The target is a four helix bundle protein from Luteitalea, possibly a single domain of it.

Target sequence: MDIKSFRDLDVWRTSMDLARRVYTATSRLPWPHRNEIGAQMRRASVSAPSNLAEGFRQGSLRAYTRHVRIAAGSMAELETQAQLATDLTLWPPEDGAEVKDLAVRTSQMLTALALSLEARSELRRRPR

Starting nanobody, numbered sequentially along the chain: EVQLVESGGGLVQAGGSLRLSCVASGITVKNKMMAWYRQPPGNERDWVATIDGGLIIYADSVKGRFTVSRDNAKNTLYLQMNSLEPEDTATYYCWDFRNPIWGQGTLVTVSS

Predicted structure:
């Protein structure tokens, strides 16, 4: 069983922690926003650790790289949604700041990881 | 306060070996996503290797010559450098992606 592999990844643990915090923060959104933009934020937050686990389990660095990029895209989506909810004063500004800060941190980790993986991939060519 | 202290650099002849250490305080190195970078004199900082969990990714320029490892009991990340070349001359830094603070680094000079 390869469960220990992706569960040992710091980026997966960080993205799981972010998802838990998004669920807590979005539960405090007033209706109907909780079930609209709140649902979108929850979906984006779950997408990151889900993609990391799926890509890692597929067992190739190319597949992992692709899924890491998808996870990073979900963090940009979440950052945007958290900012919008804050701009519209839909939740306490401290909740928005917490979600945004952790999403930015997670995005930085995901981007750095993707760049590491792509730098290796860019140097791989078929030998002549 | 998070601190990363690199050590183990020095002057070595081409073909030689060195082991660099990165001692962490304020965080644990166990299971953390960390990296090694190097900055050749007068140049930009270059990526060397990334470790996250059991996954270790090396830049192609060092693959097969360098090895990253951890000692969780000593809270230390290592870079074992073998078959050193003059192009490996740089100040080497370890990096914690969750607490992105650069240390002083450790200088490696490889003479021909």
């Amino acid at each position: 069983m390869d469960i220990k592999s992706f569960r040992d990844l710091d980026v997966w643990r960080t993205s799981m922690d972010l998802a838990r915090r998004v669920y807590t923060a979005t539960s405090r959104l007033p209706w109907p926003h909780r079930n609209e933009i709140g649902a979108q934020m929850r979906r984006a937050s779950v997408s990151a650790p889900s993609n990391l686990a799926e890509g890692f389990r597929q067992g190739s660095l190319r597949a992992y790289t692709r899924h890491v990029r998808i996870a990073a895209g979900s963090m940009a989506e979440l950052e945007t949604q958290a900012q919008l909810a804050t701009d519209l004063t839909l939740w306490p500004p401290e909740d928005g700041a917490e979600v945004k800060d952790l999403a930015v941190r997670t995005s930085q980790m995901l981007t750095a990881l993707a760049l590491s993986l792509e730098a290796r991939s860019e140097l791989r060519r078929r030998p002549r | 306060e998070v601190q990363l202290v690199e050590s183990g650099g020095g002057l070595v002849q081409a073909g030689g070996s060195l082991r660099l250490s990165c001692v962490a305080s304020g965080i644990t190195v166990k299971n953390k996503m960390m990296a090694w970078y190097r900055q050749p004199p007068g140049n930009e900082r270059d990526w060397v290797a990334t470790i996250d969990g059991g996954l270790i990714i090396y830049a192609d320029s060092v693959k097969g010559r360098f090895t990253v490892s951890r000692d969780n009991a000593k809270n230390t990340l290592y870079l074992q450098m073998n078959s050193l070349e003059p192009e490996d001359t740089a100040t080497y830094y370890c990096w914690d992606f969750r607490n992105p603070i650069w240390g002083q680094g450790t200088l490696v000079t490889v003479s021909s």

All structures and binding effects described here were computed rather than measured, and would need confirming in the laboratory.

## Round 1: Lys32 to His

The binder's Lys32, in CDR1, only grazed the target's Asp10. Once it was mutated to His, the predicted interaction strengthened. His32 made the same faint contact, so the contacts did not explain the gain. This variant became the parent sequence.

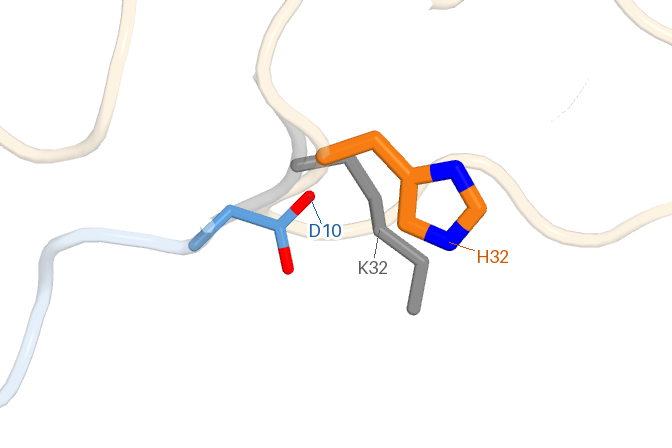
Lys32 to His near the target's Asp10, with the old side chain gray, the new one orange and target residues blue. Throughout, dashed lines are the polar contacts of just the one model drawn; the text goes by what most predictions agree on, which may be fewer bonds.

## Round 2: Asn31 to Lys and Arg98 to Val

Asn31 made a backbone hydrogen bond to the target's Arg13, while Arg98, in CDR3, formed a salt bridge with Asp10 and a hydrogen bond to Thr14. The double mutant was predicted to bind far more loosely than the parent sequence and could not be placed reliably on the target. Val cannot form Arg's polar bonds, and Lys31 might repel Arg13, but the two effects could not be separated.

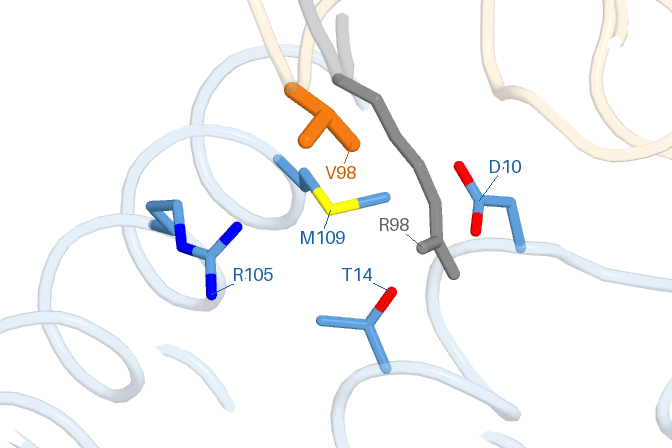
Arg98 to Val, with the target's Asp10, Thr14, Arg105 and Met109.

## Round 3: Arg98 to Pro

Arg98, the partner of the target's Asp10 and Thr14, was next mutated alone. Predicted affinity after the change to Pro was greatly reduced, and no dependable binding pose emerged. Losing the salt bridge and hydrogen bond probably mattered, and Pro may also have constrained the loop.

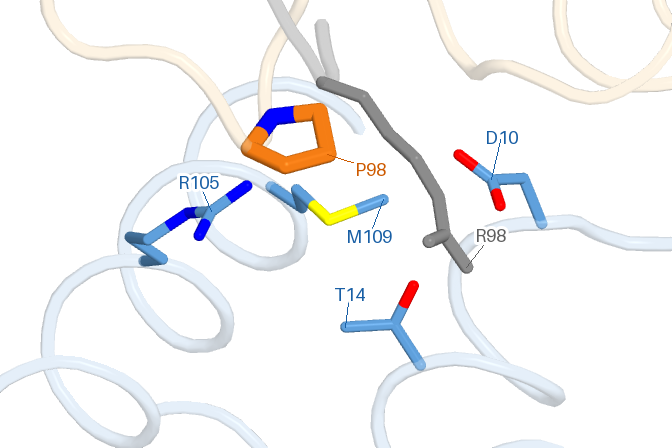
Arg98 to Pro, shown with Asp10, Thr14, Arg105 and Met109 of the target.

## Round 4: Ile57 to Phe

Ile57, in CDR2, rested against the target's Leu117 and Arg120. Once Phe was introduced, the modelled interaction stayed about as strong. The ring also reached Leu113 and Ser116, and the binder's Leu55 met Leu9. However, the framework's Trp47 lost its hydrogen bond to Ser116, and Asp60 lost contact with Arg120. Gains and losses apparently cancelled, and Ile57 was kept.

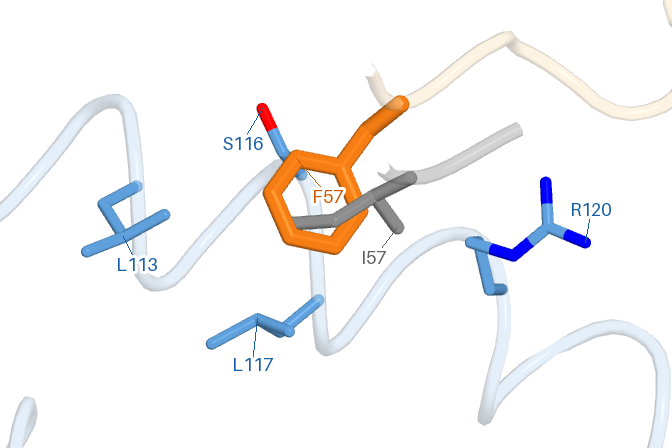
Ile57 to Phe beside the target's Leu113, Ser116, Leu117 and Arg120.

## Round 5: Leu55 to Phe

Leu55, also in CDR2, lay against the target's aromatic Phe56 and Tyr64. The Phe variant was predicted to bind more tightly than the parent sequence. It kept those contacts and added Leu61 and Leu117, while the binder's Ile57 settled against Ser116. The larger ring probably filled this hydrophobic patch more completely, and it was carried forward.

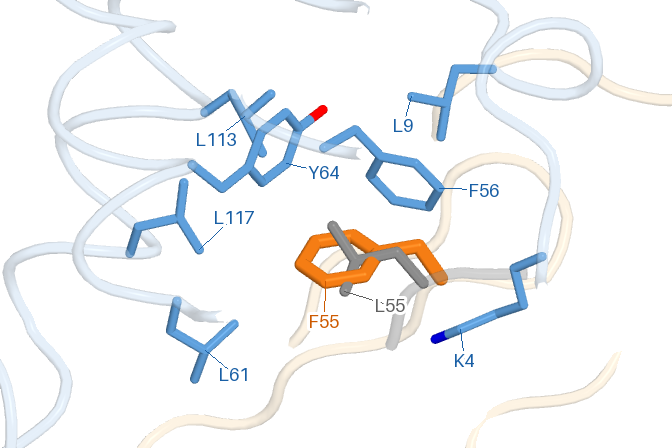
Leu55 to Phe among target residues including Phe56, Leu61, Tyr64 and Leu117.

## Round 6: Phe55 to Tyr

Phe55 now touched the target's Phe56, Leu61, Tyr64 and Leu117. Computed affinity after its mutation to Tyr fell sharply. Tyr55 retained only the aromatic partners, and the binder's Thr50 lost its hydrogen bond to Ser116. Burying a hydroxyl is costly unless it finds a bonding partner, so the added group may have pushed the ring away from the leucines.

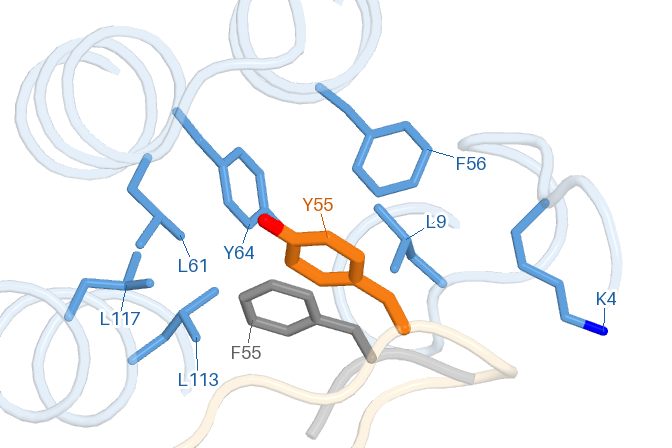
Phe55 to Tyr, with the target's Phe56, Leu61, Tyr64 and Leu117 nearby.

## Round 7: Ile57 to Thr

In the current parent sequence, Ile57 contacted the target's Ser116 and Leu117. Once Thr replaced it, the predicted interaction weakened greatly, leaving the binder's placement uncertain. Thr is branched like Ile but smaller and polar. Since Phe had been tolerated, the position seemed to need hydrophobic bulk more than an exact shape.

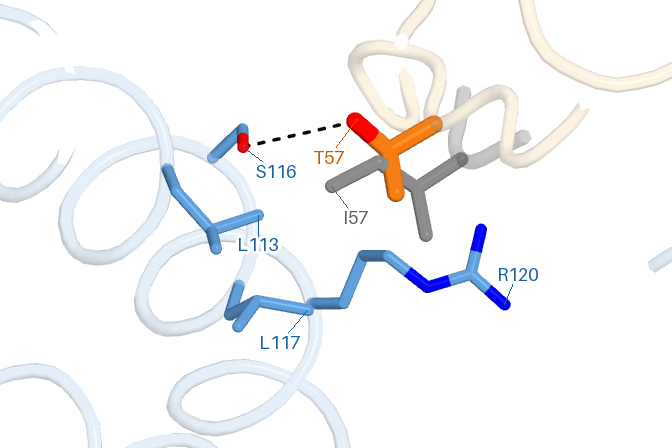
Ile57 to Thr next to Leu113, Ser116, Leu117 and Arg120 of the target.

## Round 8: Gly54 to Ser

Gly54, in CDR2, just brushed the target's Lys4. The Ser variant was expected to bind about as well as the parent sequence. Ser54 skimmed Asp2 instead, and the binder's Ile57 regained contact with Arg120. This peripheral site apparently had room for a small side chain but gained little from it, and Gly54 stayed.

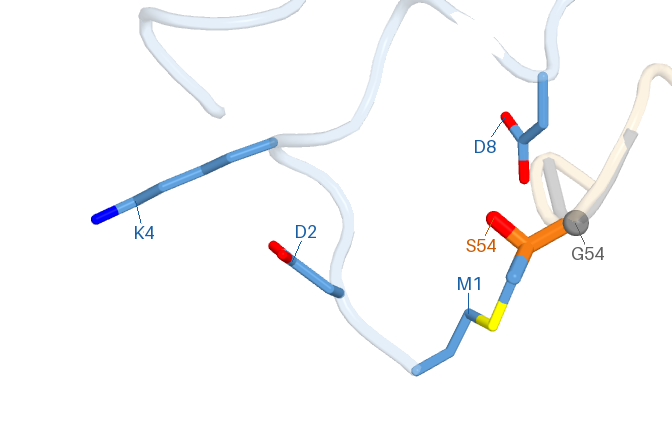
Gly54 to Ser near the target's Met1, Asp2, Lys4 and Asp8.

## Round 9: Gly54 to Ser and Phe55 to Leu

These mutations combined Gly54, lightly touching the target's Lys4, with Phe55, seated among Phe56, Leu61, Tyr64 and Leu117. Predicted affinity after the pair was much lower. Ser54 hydrogen-bonded to the target's Ser5, but Leu55 reached neither Leu61 nor Leu117. Because Ser54 alone had been neutral, loss of the ring was the likelier cause.

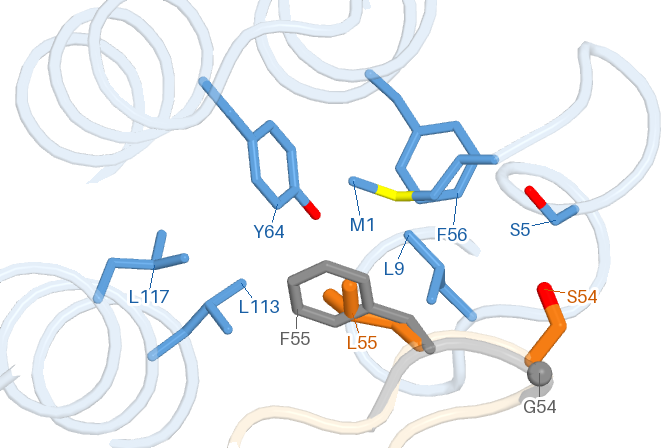
Gly54 to Ser and Phe55 to Leu, with target residues including Ser5, Phe56, Tyr64 and Leu117.

## Round 10: Gly53 to Lys

Gly53, in CDR2, made only glancing contact with the target's Asp8. Once Lys was introduced, the computed interaction became far weaker, with no trustworthy pose. Although Lys could in principle pair with Asp8, the site may have lacked room for a side chain, or the loop may have needed a backbone shape that favors Gly.

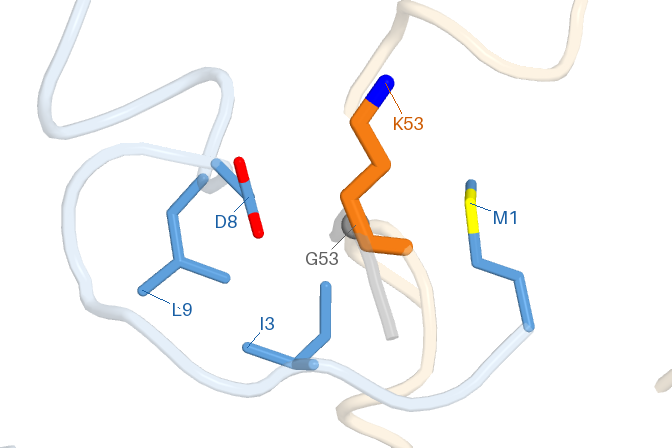
Gly53 to Lys beside the target's Met1, Ile3, Asp8 and Leu9.

## Round 11: Asp52 to Asn

The binder's Asp52 nestled against the target's Leu9 and Asp10 and hydrogen-bonded to the backbone of Asp10 and Val11. The Asn variant was predicted to be far looser than the parent sequence, and its position on the target was unresolved. Both oxygens of Asp can accept hydrogen bonds from backbone NH groups. Asn swaps one for a donor and removes the charge, which probably spoiled this anchor.

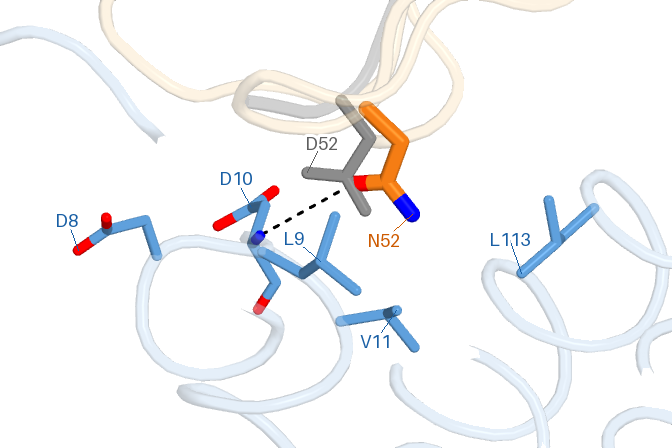
Asp52 to Asn, with target residues including Leu9, Asp10 and Val11.

## Round 12: Met33 to Phe

Met33, in CDR1, lay against the target's Asp10, Met109 and Leu113, and its backbone hydrogen-bonded to Asp10. Modelled affinity after mutation to Phe dropped steeply. Phe33 kept all those contacts, so they offered no explanation. A rigid ring may simply have fitted less comfortably than flexible Met.

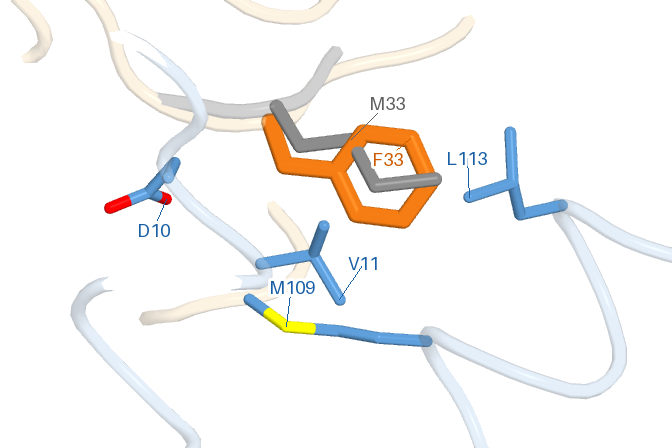
Met33 to Phe among the target's Asp10, Val11, Met109 and Leu113.

## Round 13: Met33 to Ser

The same Met33, set against the target's Asp10, Met109 and Leu113, was then mutated to Ser. With this change, the predicted interaction weakened severely and no reliable complex formed. Ser was probably too short and polar to cover the hydrophobic surface. Together with Phe, it suggested that both shape and hydrophobicity mattered here.

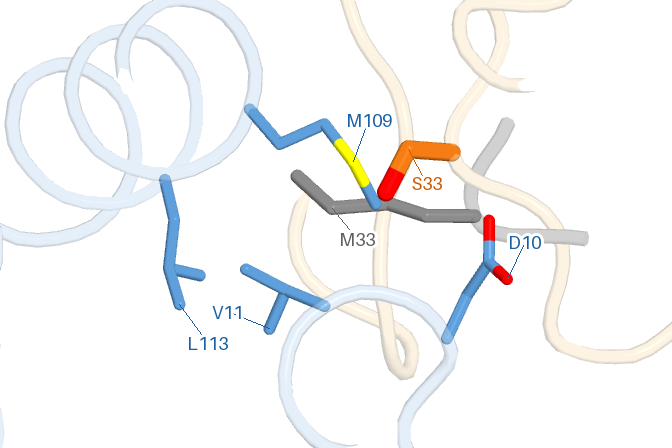
Met33 to Ser, shown with Asp10, Val11, Met109 and Leu113 of the target.

## Round 14: Ile57 to Arg and Phe97 to Val

Ile57 touched the target's Ser116 and Leu117, while Phe97, in CDR3, covered Met109 and Ala112. This variant was predicted to bind much less tightly than the parent sequence and had no well-defined pose. Arg57 would bring positive charge to a hydrophobic site near the target's Arg120, though this round could not distinguish that from the smaller side chain at 97.

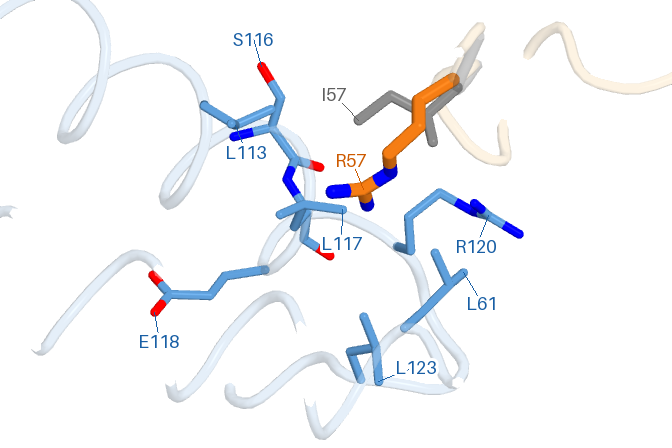
Ile57 to Arg, laid onto the parent sequence's pose, near target residues including Ser116, Leu117 and Arg120.

## Round 15: His32 to Tyr and Phe55 to Leu

His32 grazed the target's Asp10, and Phe55 spanned Phe56, Leu61, Tyr64 and Leu117. Predicted affinity after both mutations was greatly reduced. Tyr32 only brushed Asp10 and Arg13, and Leu55 held on to Tyr64 alone. The thinner packing matched earlier results with Leu55, although Tyr32 may have contributed.

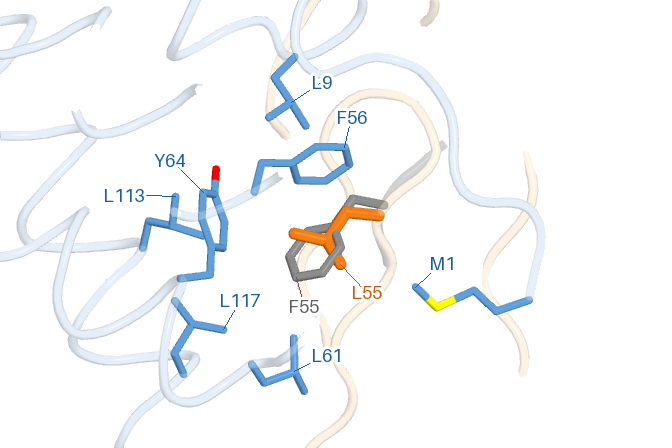
Phe55 to Leu, with the target's Phe56, Leu61, Tyr64 and Leu117 among the residues drawn.

## Round 16: Arg98 to Thr

Arg98 still bonded to the target's Asp10 and Thr14, despite the like charge of nearby Arg13. Once Thr was introduced, the predicted interaction weakened, though less severely than with Pro. Thr98 made only faint contact with Asp10, Arg105 and Met109. A short, neutral side chain apparently could not replace Arg's reach and charge.

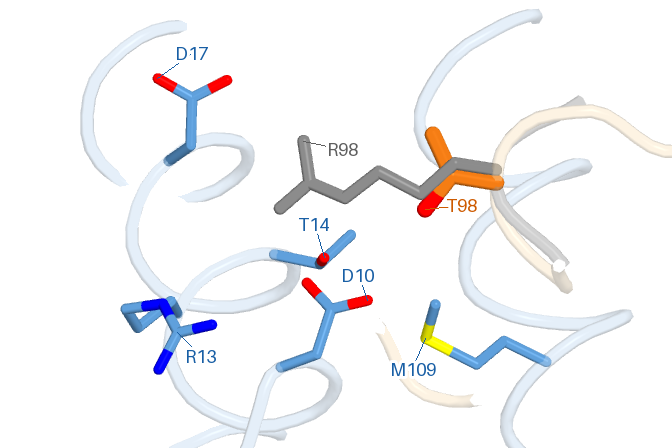
Arg98 to Thr near target residues including Asp10, Arg13, Thr14 and Met109.

## Round 17: Phe97 to Val and Pro100 to Asn

In CDR3, Phe97 lay on the target's Met109 and Ala112, while Pro100 had no lasting target contact. The double mutant was predicted to bind more tightly and became the parent sequence.

Val97 kept Met109 and made a backbone hydrogen bond to the target's Gln108, which Asn100 also touched and hydrogen-bonded. Elsewhere, Met33 gained the target's Val11, and Ile57 traded Ser116 for Leu61. Asp52 drew near the like-charged Asp10, while Asn31's bond to Arg13 and Arg98's proximity to it both disappeared.

The new bonds to Gln108 plausibly explained the gain, but neither mutation was tested alone. Val97's acceptability here also made Arg57 the likelier problem in round 14.

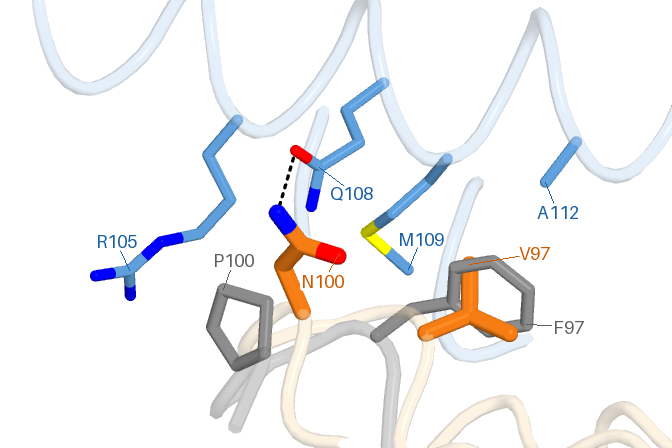
Phe97 to Val and Pro100 to Asn beside the target's Arg105, Gln108, Met109 and Ala112.

## Round 18: Gly53 to Asp

Gly53 remained in marginal contact with the target's Asp8. Computed affinity after mutation to Asp was far lower. Asp53 pressed against the like-charged Asp8, and the binder's Ile57 lost Leu61. Repulsion may have contributed, but Lys had also fared badly, pointing to a need for Gly's small size or backbone freedom.

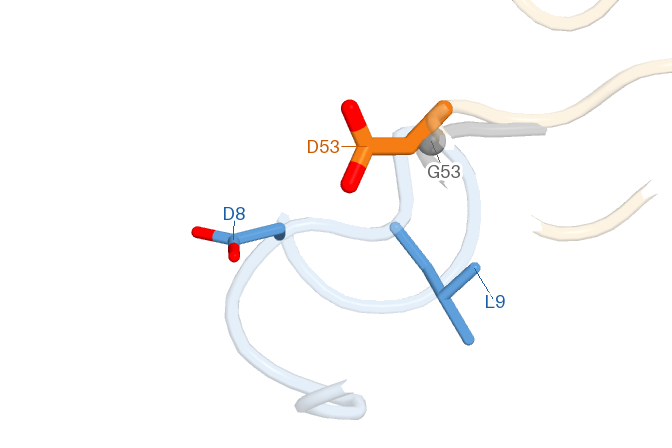
Gly53 to Asp next to the target's Asp8 and Leu9.

## Round 19: Asp52 to Asn and Asn99 to Lys

Asp52 bonded to the backbone of the target's Asp10 and Val11, close to Asp10's negative charge. Asn99, in CDR3, only skimmed Arg105 and Gln108. Once both mutations were introduced, the predicted interaction weakened greatly and no credible pose remained. Asn52 alone had done the same in round 11, so the lost anchor probably sufficed, leaving Lys99's effect unknown.

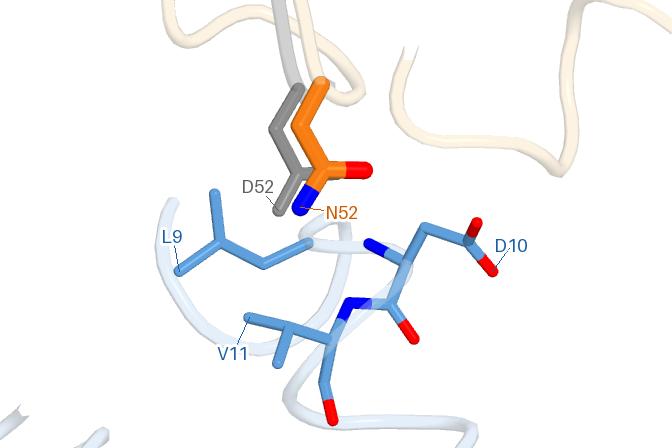
Asp52 to Asn, laid onto the parent sequence's pose, with the target's Leu9, Asp10 and Val11.

## The resulting design

The best design came from round 17 and carried Lys32 to His, Leu55 to Phe, Phe97 to Val and Pro100 to Asn. It was predicted to bind far better than the starting nanobody, with a confidently modelled interface.

Final sequence: EVQLVESGGGLVQAGGSLRLSCVASGITVKNHMMAWYRQPPGNERDWVATIDGGFIIYADSVKGRFTVSRDNAKNTLYLQMNSLEPEDTATYYCWDVRNNIWGQGTLVTVSS

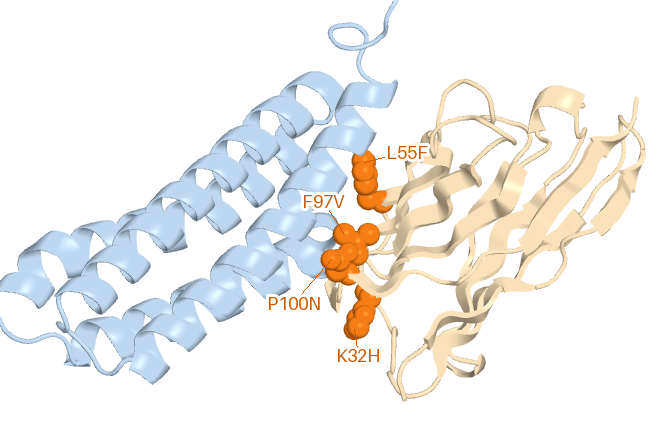
The final complex, with the target pale blue, the binder pale orange and side chains that differ from the start as orange spheres.

Around the target's Asp10, the predictions favored Asp52 to bond with the backbone, Arg98 to form a salt bridge, and flexible, hydrophobic Met33 to cover Val11, Met109 and Leu113. Across the target's Phe56, Leu61, Tyr64 and Leu117, they favored Phe55, with a bulky hydrophobic neighbor such as Ile57.

They also favored Val97 and Asn100 together at the target's Gln108, and His32 for reasons that remained unclear. In the final model, the binder's Trp47 and Thr50 hydrogen-bonded to Ser116, Asp60 paired with Arg120, and Trp95 touched Ala112, though none of these positions was varied.

The predictions argued against neutralizing Asp52 or Arg98, replacing Gly53 with a charged residue, putting Phe or Ser at 33, shrinking Phe55 or adding a hydroxyl to it, and making position 57 polar.